# Tuning a minibinder against the Toprim domain of YbjD

The target is the Toprim domain of YbjD, an uncharacterized Escherichia coli protein: RCWLLVEGETETWVINELARQCGHHFDAEGIKVIEFAQSGLKPLVKFARRMGIEWHVLVDGDEAGKKYAATVRSLLNNDREAEREHLTALP

The starting design is a helical minibinder of 94 residues: DREVIRMVERYMERASAILVAAYKLFLRSSKRSKKSAETAKRVLKEVFLEIMEEVLDEAKRSGVEDLEEIKRVLEEEYRRFERELDEERRRFLQ

Computed backbone of the complex, before any changes:
């Protein structure tokens, strides 16, 4: 139903554990956590958009995360409202 | 350049694996039909081709000498991707 796109295995574990501590399980709430790795982000976003799948991208605040955020912004044509709905950067 | 060709191959292999995994997740929904499985496959192929075009354009801008080898690698990755999607669709429909 909704795809939460994260960079890798460590981020997947951390975000699932944080959800559990708050009393939530992504699978039970219709949210699928998907690892995009370096080369999968753009293709995954393109696919989700074209299939009408809700999606959100979570990136780290490091240099790699900034590149991923720039990729998402570019795909959204630098629409700031869409950015707030689809992208979260961790400090 | 041989290193550039290797980088392209690795990049496309990773993208392929991620998209195949996404297709598998898409198909596991209880609301997916034979028609939606075909639509998702078509869209994934279109997305993969768009990424291939971008990679080829970047290789051209970078002055890669052996663009034909880049094309060959991209085409082989596409055929492999296509076979993997077909296999996953077939498994789903059984």
């Amino acid at each position: 139903r909704c795809w939460l796109l994260v960079e890798g295995e460590t981020e997947t574990w951390v975000i699932n554990e944080l959800a559990r501590q708050c009393g939530h399980h992504f699978d039970a709430e219709g949210i699928k956590v998907i690892e995009f790795a370096q080369s999968g982000l753009k293709p995954l976003v393109k696919f989700a958009r074209r299939m009408g799948i809700e999606w959100h991208v979570l990136v780290d605040g490091d240099e790699a995360g900034k590149k991923y955020a720039a990729t998402v912004r570019s795909l959204l044509n630098n629409d700031r409202e869409a950015e707030r709905e689809h992208l979260t950067a961790l400090p | 350049d041989r290193e550039v060709i290797r980088m392209v191959e690795r990049y496309m292999e990773r993208a392929s694996a991620i998209l195949v995994a996404a297709y598998k997740l898409f198909l596991r929904s209880s609301k997916r039909s034979k028609k939606s499985a075909e639509t998702a496959k078509r869209v994934l192929k279109e997305v993969f081709l768009e990424i291939m075009e971008e990679v080829l354009d970047e290789a051209k801008r970078s002055g890669v000498e052996d663009l034909e080898e880049i094309k060959r690698v991209l085409e082989e990755e596409y055929r492999r991707f296509e076979r993997e999607l077909d296999e996953e669709r077939r498994r789903f429909l059984q």

The binder's first helix lies along the target's loop from F36 to S39 and reaches its strand residues W3 and I34. The second helix rests against a target helix that presents nonpolar P43, F47 and M51 beside positively charged K42, K46 and R50.

All structures and outcomes here are computed by a model, with nothing measured at the bench. Every substitution is in the binder, and each variant is built on and compared with the running best, initially the starting design.

## T39Y and V47M

In helix 2, T39 touches the target's M51, and V47 sits against its P43, K46 and R50. What do larger side chains do here?

The variant ranks lower, and the model cannot place it with confidence. Crowding is one possible cause, though the two substitutions cannot be judged separately.

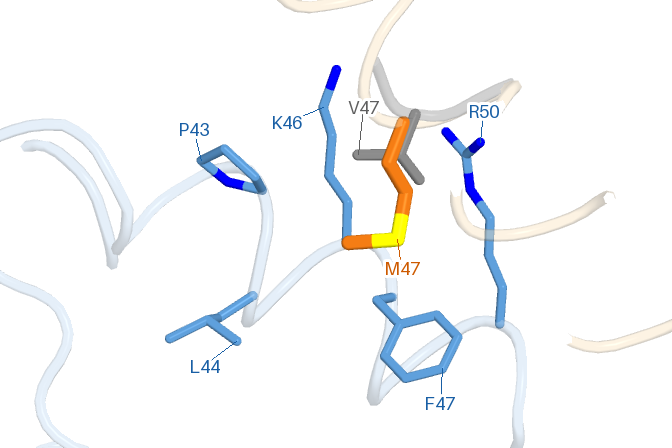
V47M is overlaid on the earlier pose near target P43, K46 and R50, with the old side chain gray, the new one orange and target residues blue. Throughout, dashed lines are the polar contacts of just the one model drawn; the text goes by what most predictions agree on, which may be fewer bonds.

## V43T and E46N

Also in helix 2, V43 nestles against target F47, R50 and M51, while E46 grazes target R50. How do threonine and asparagine fare?

Predicted binding is weaker, with no reliable pose. Threonine keeps valine's shape but brings a hydroxyl into largely nonpolar surroundings, which may be costly, as may losing a negative charge near target R50.

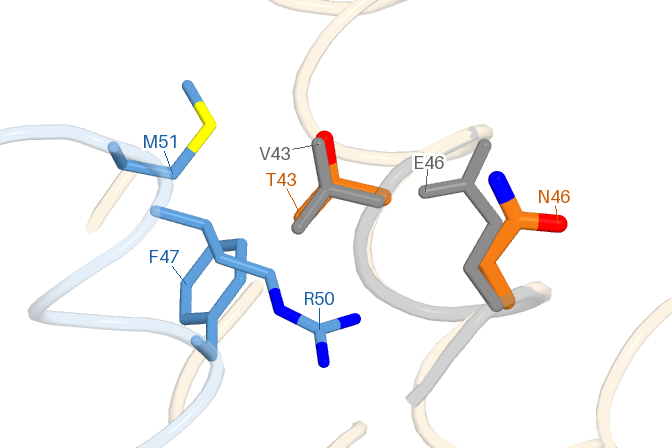
V43T and E46N are shown with target F47, R50 and M51.

## I18H and E50R

I18 in helix 1 contacts target F36, G40 and L44, and E50 in helix 2 forms salt bridges with target K46 and R50. What follows when they become histidine and arginine?

This variant is far less likely to bind, by the model, and its placement is uncertain. Polar histidine probably suits the oily patch poorly, and arginine would face charges of its own sign.

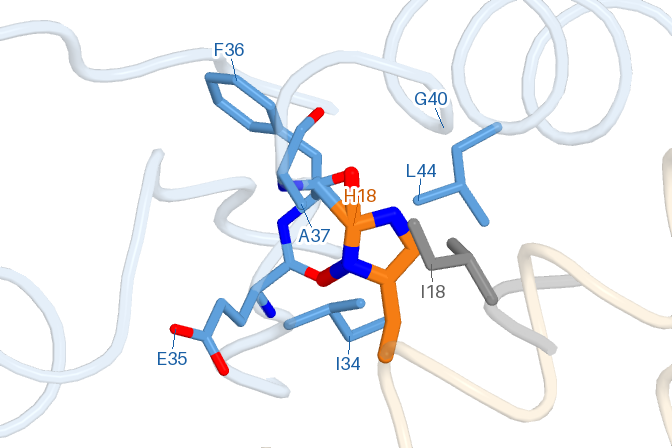
I18H appears among target residues including F36, G40 and L44.

## R14E and S33T

R14 in helix 1 only brushes target Q38 and S39, and the binder's loop residue S33 has no lasting contact. Does reversing one's charge and branching the other matter?

The variant outperforms the start by a wide margin in silico and becomes the running best. E14 lies against target A37 and S39, hydrogen bonding to both the backbone and side chain of S39. A carboxylate can accept hydrogen bonds where arginine's side chain only donates, which probably explains the gain. T33 still makes no steady contact, but its contribution cannot be excluded.

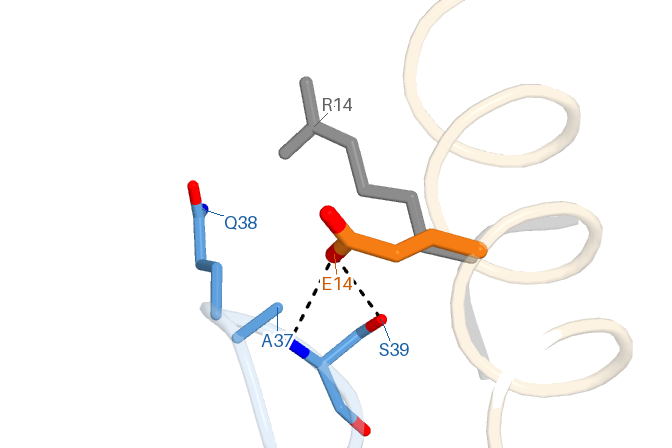
R14E is shown beside target A37, Q38 and S39.

## E14N and L19W

E14 now holds the target's S39, and L19, further along helix 1, meets its P43 and L44. What happens with asparagine and tryptophan in their places?

The result is a much poorer predicted binder without a dependable pose. Shorter, neutral asparagine may miss the loop's hydrogen bonds, and tryptophan may be too big for leucine's space.

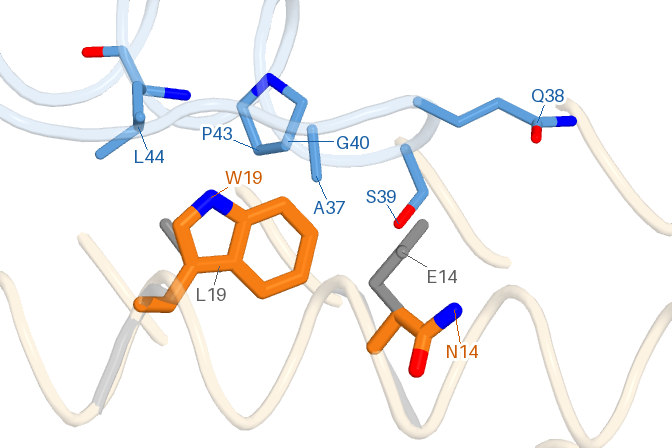
E14N and L19W are overlaid on the earlier pose near target S39, P43 and L44.

## F26L and K31E

F26 in helix 1 leans on target M51 and I53, while K31, in a binder loop, has no steady partner. How does the model treat leucine and glutamate here?

It ranks the variant far lower and docks it differently, with L26 against target E29 and I31. The binder's E31 remains unengaged. The aromatic ring may have anchored the original arrangement, although the charge reversal could also matter.

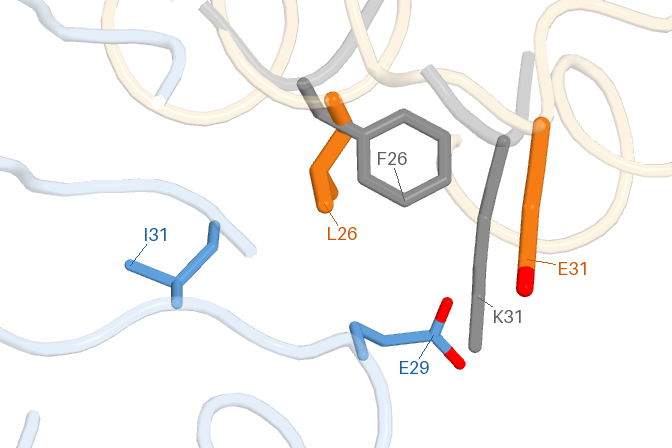
F26L and K31E are shown with target E29 and I31.

## Y11H and A22K

In helix 1, Y11 touches target S39 and makes a backbone hydrogen bond to it, while A22 sits against target W3. What do histidine and lysine bring?

Predicted binding is much weaker, and no trustworthy pose emerges. A long, charged lysine plausibly cannot fit where alanine's methyl group meets the ring, though Y11H may share the blame.

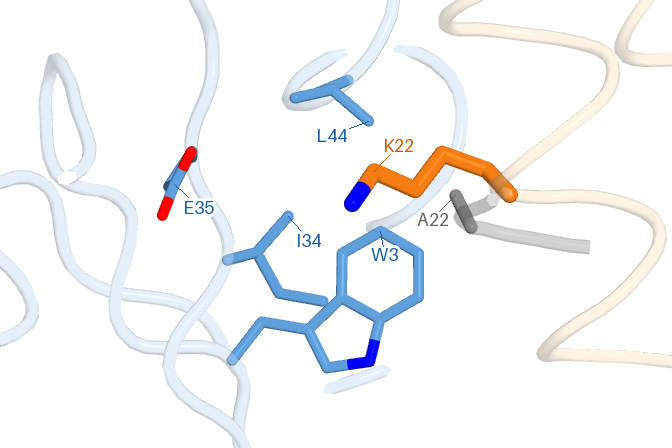
A22K is shown near target W3, I34, E35 and L44.

## F26L and K31D

Leucine again replaces the ring that meets target M51 and I53, and the unengaged K31 now becomes aspartate. Does the choice of acid matter?

This variant also underperforms the running best badly in silico. The pose changes, L26 again lands on target E29 and I31, and D31 finds no steady partner. Both versions remove a ring and reverse a charge, so those causes remain entangled.

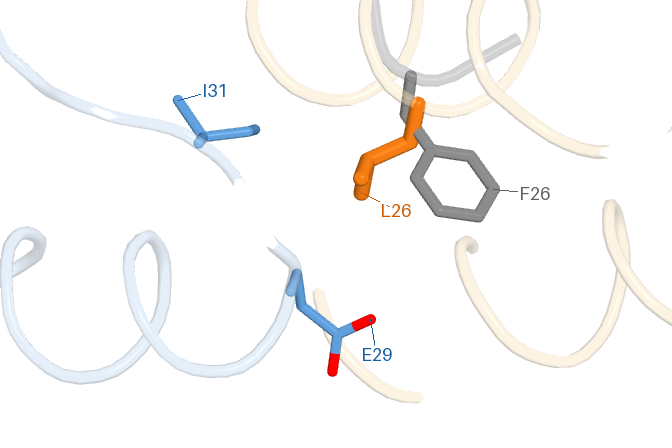
F26L appears with target E29 and I31.

## K31E and E54Q

K31 has no regular target contact, whereas E54 in helix 2 pairs with target K42 and K46. What comes of making the first acidic and the second neutral?

The design ranks far lower and cannot be docked confidently. Glutamine matches glutamate's size but cannot form salt bridges, which offers a likely explanation. Still, every variant with an acid at binder position 31 has fared poorly.

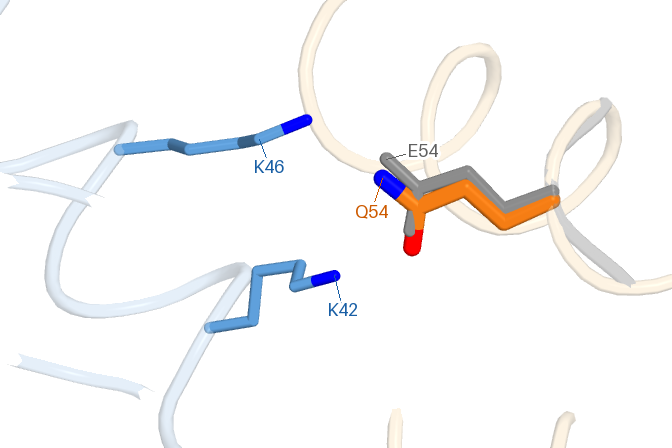
E54Q is overlaid on the earlier pose beside target K42 and K46.

## F26K and E50G

F26 covers target M51 and I53, and E50 bridges to target K46 and R50. Where do lysine and glycine take the design?

Binding becomes much less likely, by the model. In a different pose, K26 forms a salt bridge with target E29 and a hydrogen bond to its backbone, while G50 has no stable contact. The new pairing apparently cannot replace the lost packing and salt bridges, and glycine may also loosen the helix.

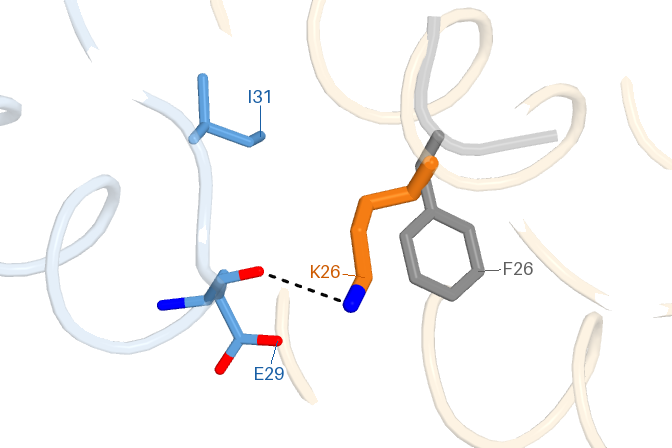
F26K is shown with target E29 and I31.

## L44N and E54Q

In helix 2, L44 touches target F47, and E54 pairs with target K42 and K46. What if both become amides?

Predicted binding weakens sharply. The binder shifts, so that N44 hydrogen bonds to target H25 and Q54 just reaches target Q21. E14 also loses its packing against target A37 and S39 and its bond to the S39 backbone. Giving up nonpolar and charged contacts on one helix seems to unsettle the other too.

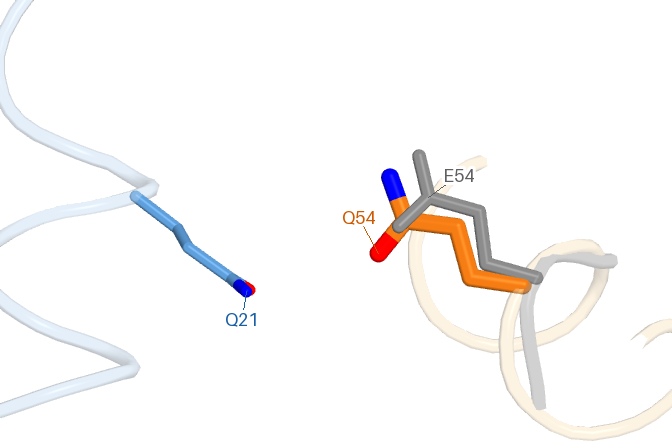
E54Q appears beside target Q21.

## L25E and V47W

L25 in helix 1 lies on target W3, K32 and I34, and V47 on target P43, K46 and R50. How do an acid and a large aromatic compare?

They make a far poorer predicted binder, despite new contacts. E25 gains a salt bridge to target K32 but leaves I34, W47 trades target R50 for F47, and K31 bonds to the backbone of target G52. Meanwhile, Y11's backbone bond and E14's packing at target S39 disappear, as does V43's contact with target M51. Tryptophan's bulk or glutamate's charge may disturb the wider fit.

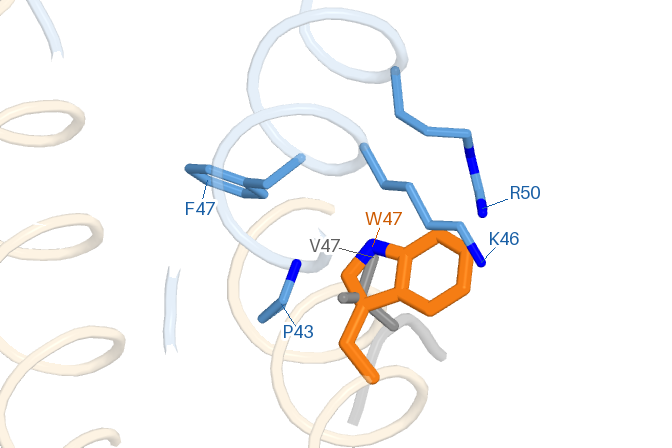
V47W is shown with target P43, K46, F47 and R50.

## Y11L and F26L

Y11 meets target S39, and F26 meets target M51 and I53. What is the effect of turning both rings into leucine?

The variant falls far below the running best in the ranking, with no convincing pose. F26L has now fared poorly with different partners, which suggests that the ring matters, although no variant changes it alone.

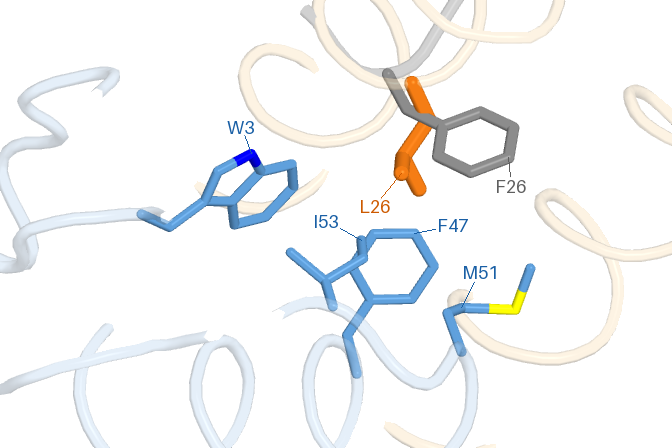
F26L is overlaid on the earlier pose among target W3, F47, M51 and I53.

## T39Y and I51Y

In helix 2, T39 contacts target M51, and I51 contacts target K42 and P43. How does a tyrosine at each position fare?

Predicted binding is about the same, so the running best stays. Y39 keeps target M51, and Y51 keeps only target P43. A22 gains contact with target F47, while E14's packing and A15's backbone bond at target S39 are lost. Both positions seem to have room for a ring, which points to V47M as the likelier problem in the earlier pairing with T39Y.

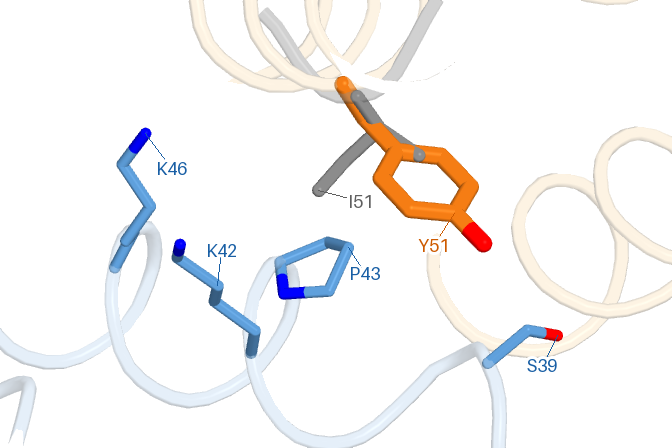
I51Y appears near target S39, K42, P43 and K46.

## M7E and F48M

Neither M7 in helix 1 nor F48 in helix 2 touches the target consistently. Do glutamate and methionine make a difference there?

The variant ranks higher, and both substitutions are carried forward. Neither new residue has a steady target contact, so the contacts do not explain the gain.

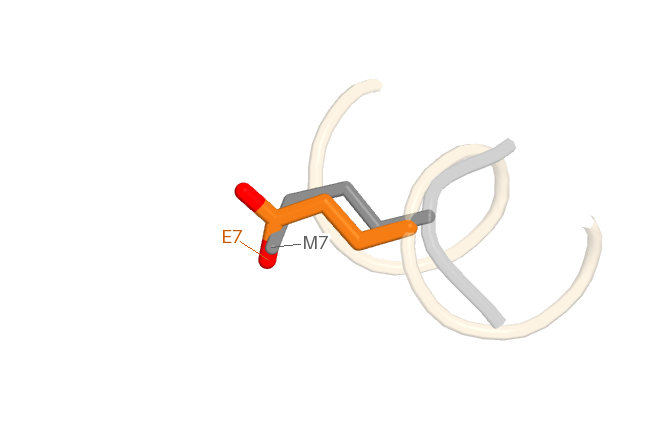
M7E is shown with no target residue close enough to draw.

## I51T and E54D

I51 rests on target K42 and P43, and E54 forms salt bridges with target K42 and K46. What happens when both side chains shrink?

This is a better predicted binder, and it becomes the running best. T51 only skims target P43, D54 keeps just the bridge to target K42, and A15 loses some packing against target S39. Thinner contacts do not account for the improvement. Unlike glutamine, however, aspartate preserves the negative charge, which may matter more than length at position 54.

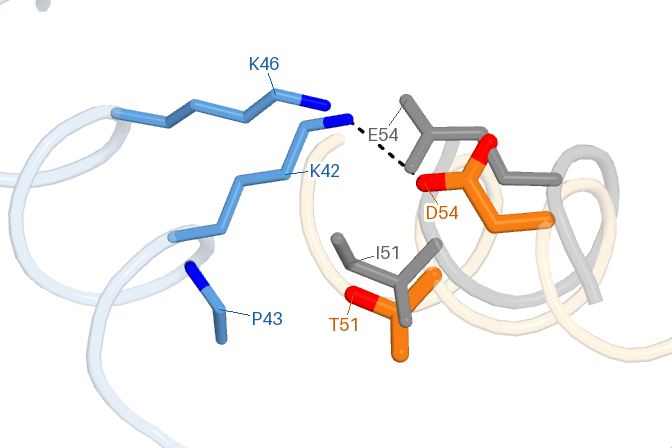
I51T and E54D are shown with target K42, P43 and K46.

## V55A and K71R

V55 in helix 2 and K71 in helix 3 both lack lasting target contacts. What do alanine and arginine change?

The ranking hardly moves, and neither substitution is kept. Both new residues stay out of steady contact, consistent with mild changes outside the interface.

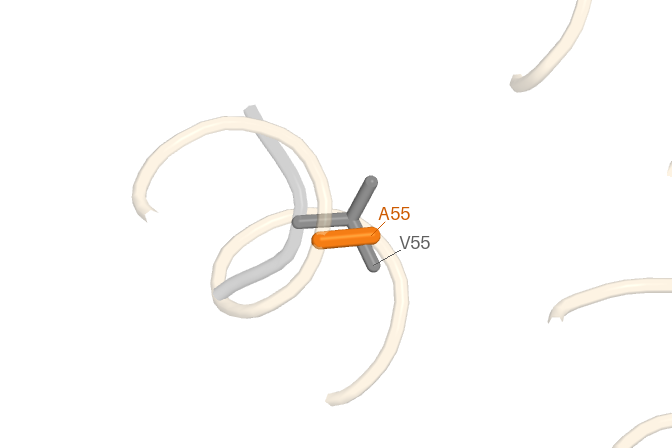
V55A is shown with no target residue in drawing range.

## A40V and D54M

A40 in helix 2 is tucked against target F47 and M51, while D54 pairs with target K42. How do more hydrophobic residues perform?

The variant underperforms heavily in silico, and its pose is uncertain. Valine may overfill alanine's space, and methionine removes the charge at position 54, as glutamine did in other low-ranking variants.

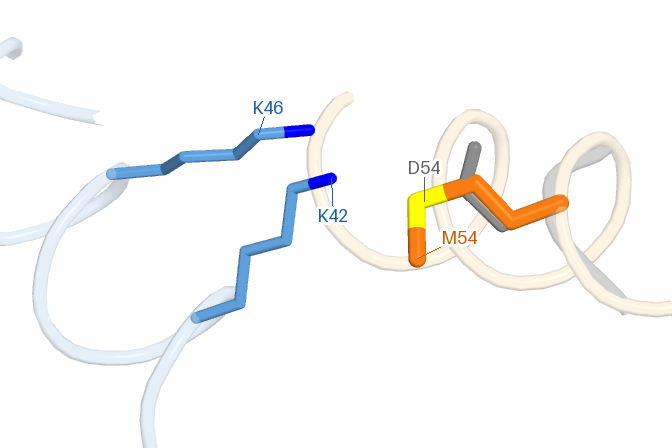
D54M is overlaid on the earlier pose near target K42 and K46.

## L25V and R80N

L25 spans target W3, K32 and I34, while R80 in helix 3 has no steady target partner. What results from valine and asparagine?

Predicted binding is essentially unchanged, and the running best stands. V25 retains target W3 and K32 but not I34, and I18 picks up target A37. Contact with target I34 therefore looks dispensable, so its loss alone probably does not explain the result for L25E with V47W.

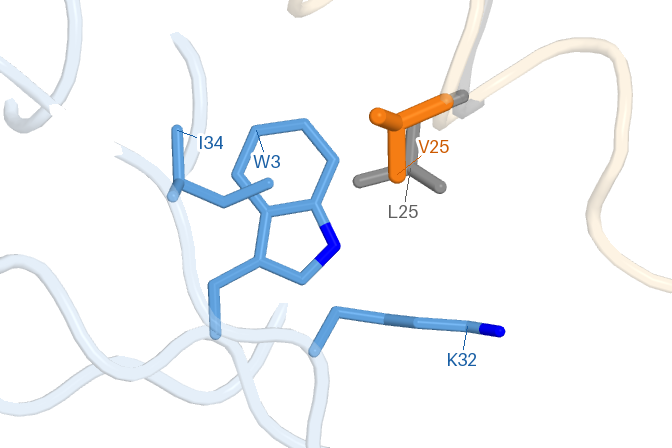
L25V appears with target W3, K32 and I34.

## The resulting design

The overall best carries M7E, R14E, S33T, F48M, I51T and E54D. It ranks far above the start and has a confidently predicted interface.

Its sequence is: DREVIREVERYMEEASAILVAAYKLFLRSSKRTKKSAETAKRVLKEVMLETMEDVLDEAKRSGVEDLEEIKRVLEEEYRRFERELDEERRRFLQ

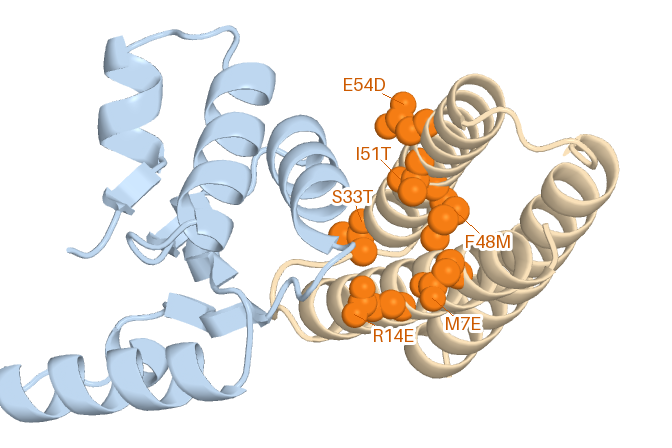
The whole complex shows the target in pale blue and the binder in pale orange, with side chains that differ from the start as orange spheres.

## What this target wants from a binder

Because the substitutions came in pairs, preferences at single positions are inferences. At the target's A37 to S39 loop, the predictions favor glutamate at binder position 14. In the best design it hydrogen bonds to the backbones of target Q38 and S39 and to the S39 side chain, flanked by backbone bonds from the binder's Y11 and A15.

Across the target's W3, F36, P43, L44, F47, M51 and I53, they favor closely fitted nonpolar side chains. On the binder, that means an aromatic ring at 26, small residues at 22 and 40, and medium aliphatic ones at 18, 19, 25, 43, 44 and 47. Opposite the target's K42, K46 and R50, they favor acids at binder positions 50 and 54, with aspartate sufficient at 54. Binder positions 39 and 51 are more permissive.

The predictions argue against putting polar or charged groups into the nonpolar face, adding bulk at binder positions 19, 22, 40 or 47, and possibly placing an acid at 31. Most consistently, they disfavor variants that give up the ring at 26 or the negative charge at 50 or 54.